# Side-chain replacements in a minibinder against a Cytophagales protein

The target is a Cytophagales protein annotated as "polyketide cyclase / dehydrase and lipid transport".

Target sequence: MSKKIPQVYTEIIIQASKEKVWNVLLDFQNYSSWNTFIKKIEGNSDLSEKIKAKMFPPFGLPLEFEGIICQNIPNKILAWNGYILARWFFEPTHIFEIEEKSANEILFIHREEYKGCSIPFIKFMLPTLVGKGFEVMNKDLKKFVEEN

Starting binder sequence: GKKLLLKKAAAFLALVVKIVADKLEKGQATVKQVEQIVKFVAVVLATVKYEIRNDDDDDDDDDDDDLVEELDRLLEEFLREMRRLIRSR

Co-folded model of the target and the binder:
Amino acid sequence: MSKKIPQVYTEIIIQASKEKVWNVLLDFQNYSSWNTFIKKIEGNSDLSEKIKAKMFPPFGLPLEFEGIICQNIPNKILAWNGYILARWFFEPTHIFEIEEKSANEILFIHREEYKGCSIPFIKFMLPTLVGKGFEVMNKDLKKFVEEN
Amino acid sequence: GKKLLLKKAAAFLALVVKIVADKLEKGQATVKQVEQIVKFVAVVLATVKYEIRNDDDDDDDDDDDDLVEELDRLLEEFLREMRRLIRSR
């Protein structure tokens, strides 16, 4: 049996170059013009940079999440990691991945991995809280990139 | 079923209260951290309410309202406890 870290996983095909998708994902200050789920990310995308993401989950109140850029491989992966209350309590890693299929077609993977003692109590609702938000963002990204 | 969701929510709230109380006693919690966890708890409970009401079970609508009322009561108790912990500091 695979020992997988609990995660929420979504994906979408985007008819664009990897460079075009990547540049939109890095432009944190412009998220509010296209992204319904993440309105902006304060900071920059450099490895080890501290960031603050302003998220609008489909239910409840907007959340601010502070994190650190933990992966940045141009045109391939951007990720940040943080915690609420304590790392041993709730520690998500938010991940954007691009898999190139051709010069003008990529697979965008939008996923989040979880650690912490809270996870057994709340993982049942993570697809609703997190996954639905990811799907909305994925469609927003596809529309924005393909129309511009 | 749905009552298990309520039990998991209650256990999650109890865990948060214990952790916050401990951090406040040790001077290891900021106002921002307390505000962040309260908002997170509210979002968790709102998501649980959505799951209760959107589980296409037509013969349980009155039971859904009772479960949502209990979730609201749990949130009110949680907020009272958070205020008590903050005031005692």

All structures and binding outcomes here are computed predictions, not measurements.

## L15→A + I19→L + E51→Q

This design is computed to be unfavorable, and the starting binder remains the incumbent. Alanine at binder position 15 keeps target F121 but loses F89, while position 19 exchanges target L85, W88 and F89 for C117. Binder Q51 preserves the hydrogen bond to target T128 without the packing around it. Reduced coverage of the F89 ring is a plausible cost.

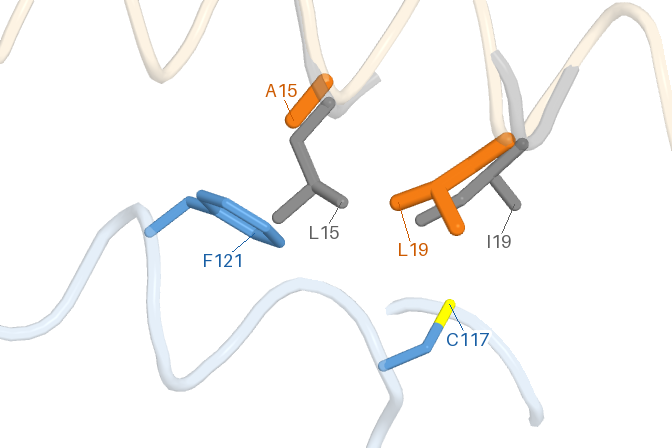
I19→L and L15→A near target C117 and F121, with the old binder laid onto the new pose (old side chains gray, new orange, target residues blue). Dashes in these pictures mark polar contacts in a single prediction; the text follows the consensus of the predictions, so the two can differ.

## A11→P + L15→F + I19→P

These replacements are predicted to be severely damaging. Binder F15 adds target C117, but binder positions 12 and 19 both lose target F89. Proline lacks the amide hydrogen that a helical hydrogen bond needs, so two prolines probably distort the first helix.

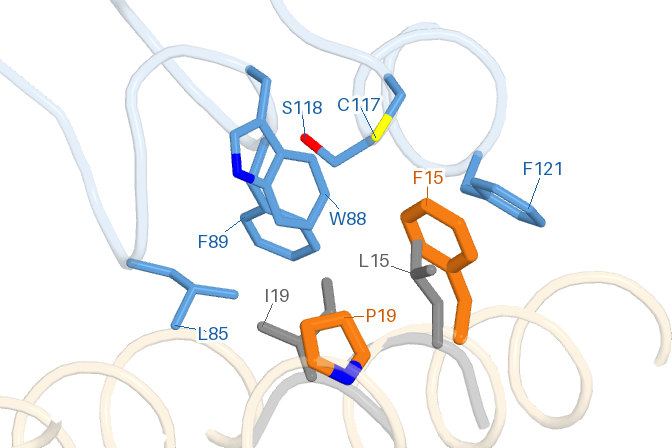
L15→F and I19→P beside target L85, W88, F89, C117 and F121.

## K23→M + Q36→T + E51→L

The combination is predicted to be advantageous and becomes the incumbent. Binder L51 gives up glutamate's hydrogen bond to target T128, but still lies against M125 and T128 and adds F124. Binder M23 retains target L85, and binder T36 retains target I84 while losing a hydrogen bond to the E64 backbone. Binder Q33 gains one to the backbone of target L85.

Exchanging charges for nonpolar groups plausibly lowers the cost of removing water from these greasy surfaces, although no replacement can be credited alone.

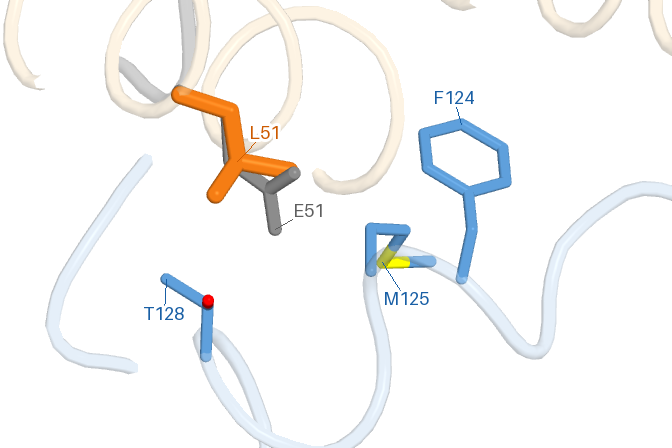
E51→L beside target F124, M125 and T128.

## L5→Q + A11→M + M23→W

This set is predicted to be tolerated, with no clear change, so the incumbent stays. Binder Q5 and M11 keep their respective target partners, F124 and F121. The larger W23 adds target A86 to L85, while binder V20 and Q33 lose interactions with L85. Gains and losses may simply cancel.

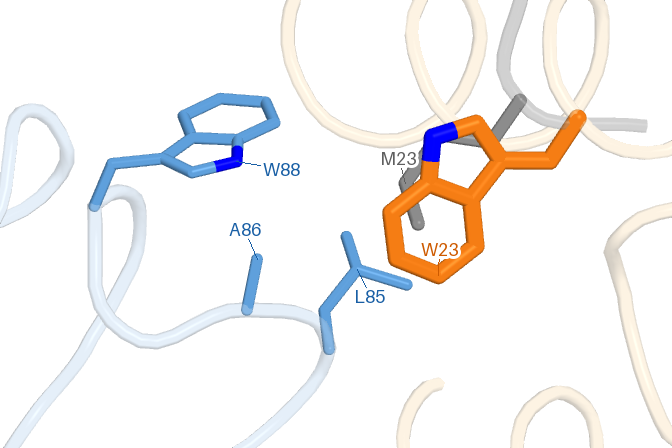
M23→W near target L85, A86 and W88.

## I19→W + T36→S + Y50→E

The result is computed to be strongly unfavorable, and the binder cannot be placed reliably. In the incumbent, I19 meets target L85, W88 and F89, and Y50 meets target F59, T128 and K132. Tryptophan may crowd the first site and glutamate removes a ring from the second, but there are no dependable new contacts to confirm either cause.

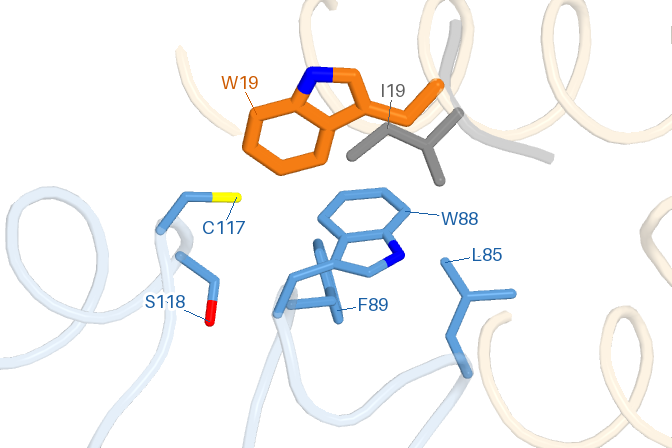
I19→W among target L85, W88, F89, C117 and S118.

## F12→M + F40→N + V48→H

Together these are predicted to be highly damaging, leaving the bound arrangement uncertain. The incumbent's F12 and F40 both touch target I122 and nearby aromatic rings, and its V48 touches target F124. Removing both phenyl rings while adding polar groups probably suits this hydrophobic surface poorly.

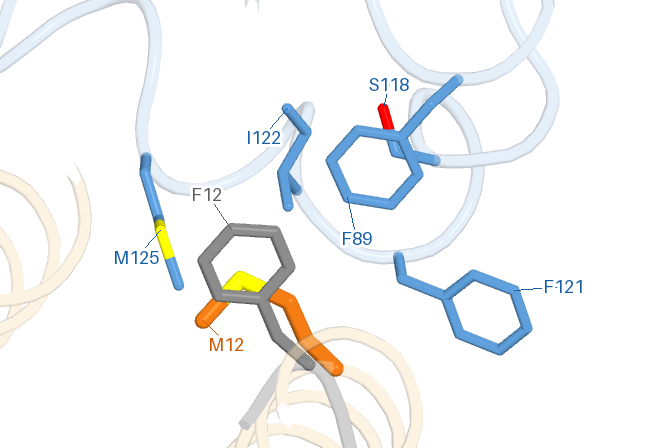
F12→M among target F89, S118, F121, I122 and M125.

## F12→R + F40→T + L51→E

This design is computed to be very unfavorable and yields no trustworthy complex. Arginine brings a charge to the site formed by target F89, F121 and I122, and glutamate restores one beside target M125. Burying them would probably be costly, and threonine offers much less nonpolar surface than binder F40.

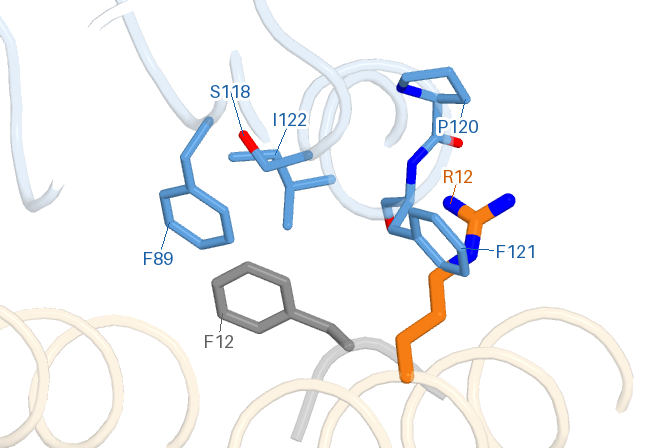
F12→R laid onto the incumbent's pose, near target F89, S118, F121 and I122.

## L5→M + I19→A + M82→I

The design is computed to be favorable, and all three replacements pass into the new incumbent. Binder A19 releases target L85 but keeps W88 and F89. Nearby, binder L15 gains target C117 and S118, and binder F12 trades target F121 for S118. A small residue that favors helices may let the first helix settle more snugly.

That effect is not isolated: binder M5 still touches target F124, and I82, in the binder's third helix, could act indirectly despite having no persistent target contact.

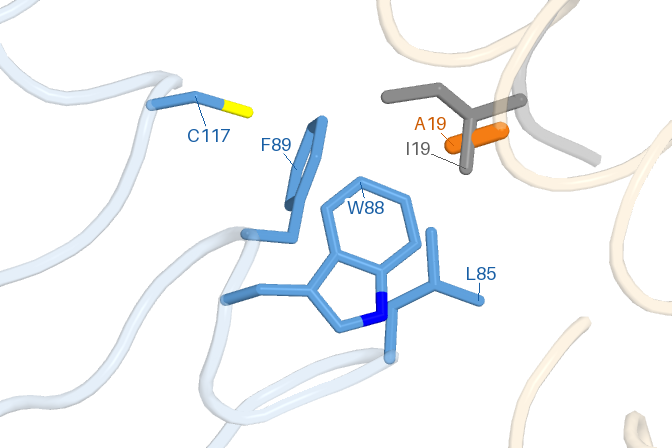
I19→A beside target L85, W88, F89 and C117.

## V16→Q + Q33→M + L51→G

These changes are predicted to be severely damaging, and no reliable binding geometry emerges. Glycine removes the side chain that covers target F124, M125 and T128, and may loosen the binder's second helix. Glutamine also puts a polar amide where binder V16 meets the ring of target F89.

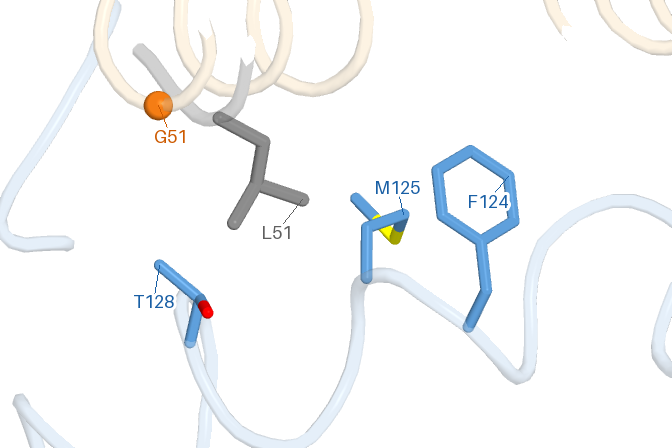
L51→G laid onto the incumbent's pose, near target F124, M125 and T128.

## K8→F + M23→I + Y50→L

The trio is computed to be strongly unfavorable. Binder F8 adds target F121, but I23 loses the target A86 and W88 contacts that methionine makes in the incumbent. Binder L50 keeps target F59 while losing T128 and K132. The reach of methionine and tyrosine may matter more here than hydrophobicity alone.

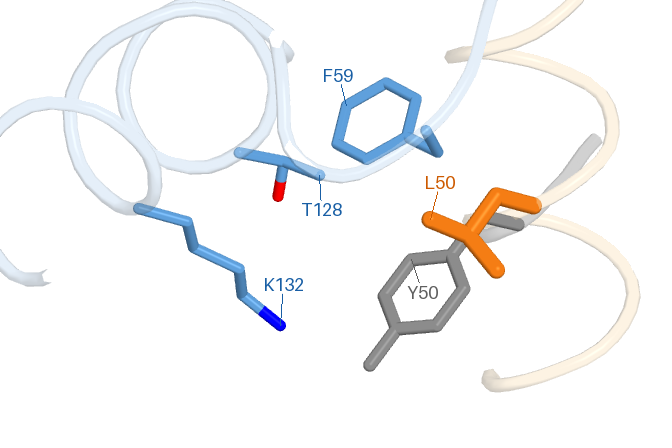
Y50→L beside target F59, T128 and K132.

## V20→Q + I37→L + L51→V

This combination is predicted to be highly damaging. Binder V51 touches target T128 but falls short of F124 and M125, suggesting that leucine's extra length is useful. Binder L37 loses target I84, and both it and binder Q20 only graze target L85.

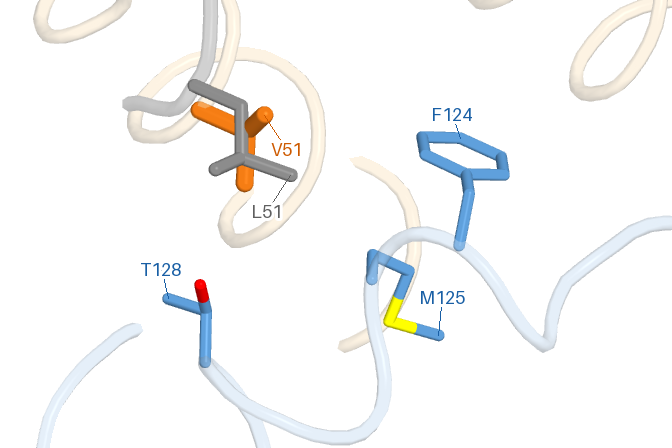
L51→V beside target F124, M125 and T128.

## A11→G + V16→T + F40→L

The replacements are predicted to be tolerated, roughly matching the incumbent without displacing it. Binder L40 loses target I122 but keeps I84 and F90, so a ring appears dispensable at this position in this setting. Binder T16, similar in shape to valine, retains target F89. Binder G11 only brushes target F121, which binder F12 now picks up.

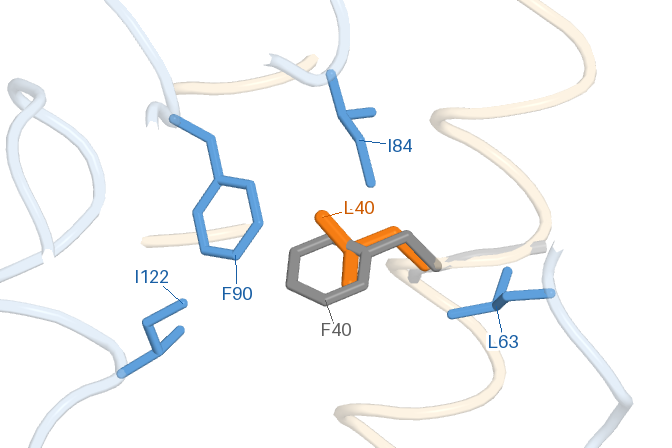
F40→L among target L63, I84, F90 and I122.

## F12→Q + A19→S + L51→A

The outcome is computed to be very unfavorable, with no dependable placement of the binder. Polar groups replace the nonpolar side chains at binder positions 12 and 19, both neighbors of target F89. Alanine at 51 is probably too short to cover target F124 and M125, so both helices may lose their hold together.

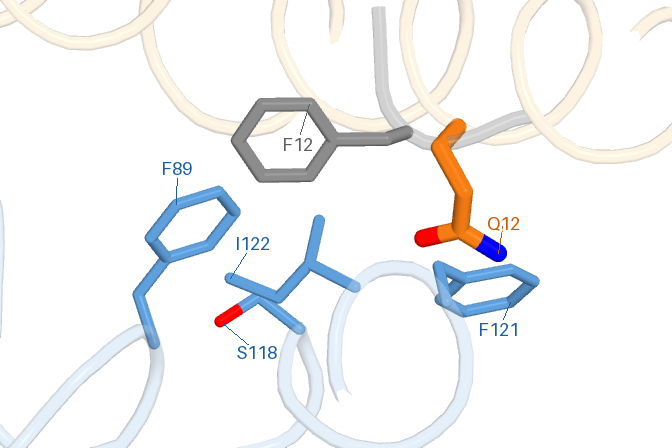
F12→Q laid onto the incumbent's pose, near target F89, S118, F121 and I122.

## Q33→N + T36→W + F40→L

This design is predicted to be severely damaging. Binder W36 adds target L63, E64 and F65, including a hydrogen bond to the E64 backbone. However, binder L40 retains only target I84, and the first helix loses contacts with target A86, W88 and F89. Since F40→L is tolerated in another combination, the bulky tryptophan may be shifting the binder, though N33 could contribute.

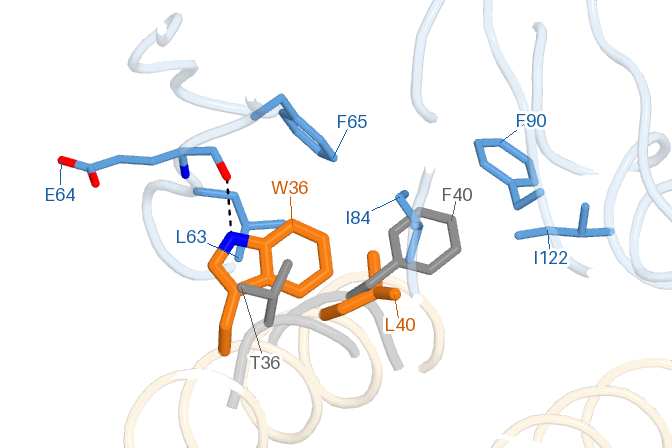
T36→W and F40→L near target L63, E64, F65, I84, F90 and I122.

## L15→N + V43→W + V48→Y

These replacements are computed to be unfavorable. Binder W43 and Y48 form hydrogen bonds to the target backbone at L129 and F121, respectively, but W43 loses target L61 and L63. Polar N15 gives up target F89, C117 and S118. The new bonds apparently do not repay the lost packing.

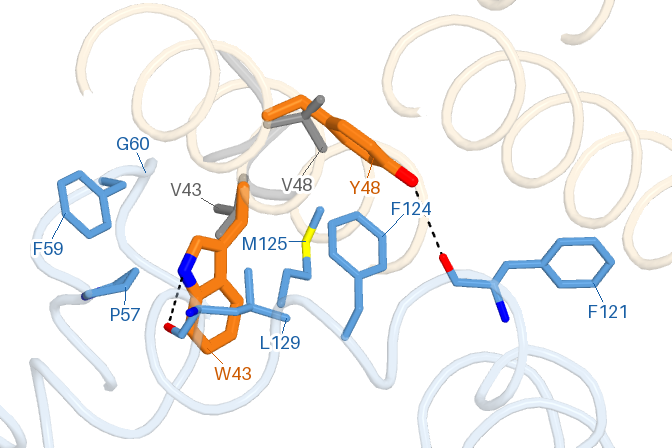
V43→W and V48→Y near target P57, G60, F121, F124, M125 and L129.

## K8→V + T47→F + Y50→Q

The set is predicted to be highly damaging. Binder Q50 keeps only target F59, and binder F47, despite its size, loses target L129. Binder positions 5 and 8 both leave target F124. A phenyl ring may fit threonine's place poorly, compounding the loss of tyrosine.

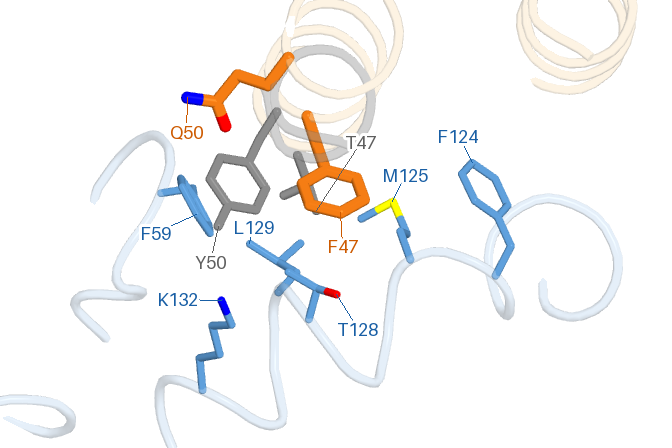
T47→F and Y50→Q near target F59, M125, T128, L129 and K132.

## F12→M + L15→V + Y50→L

This design is computed to be strongly unfavorable. Binder M12 gains target F121 but loses S118 and I122, binder V15 keeps only target F89, and binder L50 only target F59. All three new residues are hydrophobic, which suggests that size and shape also matter.

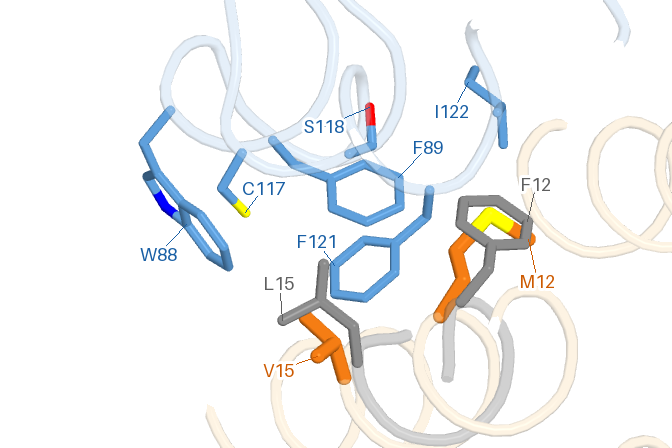
L15→V and F12→M among target F89, C117, S118, F121 and I122.

## The resulting binder and what the target prefers

The best design by prediction carries K23→M + Q36→T + E51→L together with L5→M + I19→A + M82→I.

Final binder sequence: GKKLMLKKAAAFLALVVKAVADMLEKGQATVKQVETIVKFVAVVLATVKYLIRNDDDDDDDDDDDDLVEELDRLLEEFLREIRRLIRSR

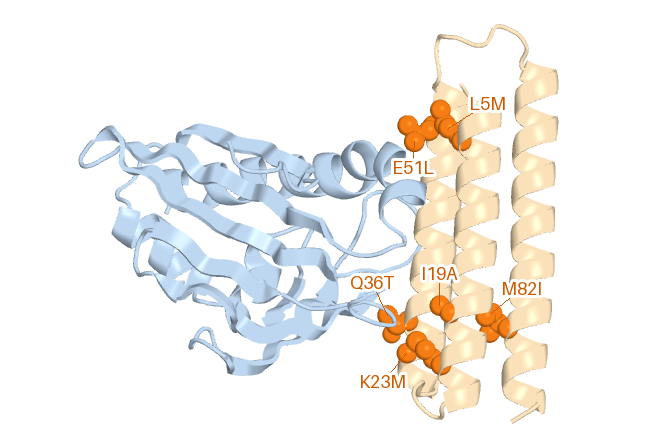
The whole final complex, with the target pale blue, the binder pale orange and side chains that differ from the start as orange spheres.

The predictions favor a largely nonpolar face spread over two binder helices, although each positional preference is inferred from grouped replacements. On the first helix, they favor an aromatic F12 and an aliphatic L15 against the target patch around F89, S118, F121 and I122. A small A19 suits target W88 and F89, and a flexible M23 spans target L85, A86 and W88.

On the second helix, they favor a compact T36 and a hydrophobic residue at 40, phenylalanine or possibly leucine, beside target I84. Modest side chains at 43 and 47 fit against target L129. Binder Y50 bridges target F59, T128 and K132, while binder L51 covers target F124, M125 and T128. Every design that removes binder F12, Y50 or L51 is predicted to bind far worse.

The predictions argue against helical prolines, against charged, polar or shortened replacements at those three anchors, and against bulky rings at binder positions 19, 36, 43 and 47. Added hydrogen bonds bring no predicted net gain when established hydrophobic packing is given up to make them.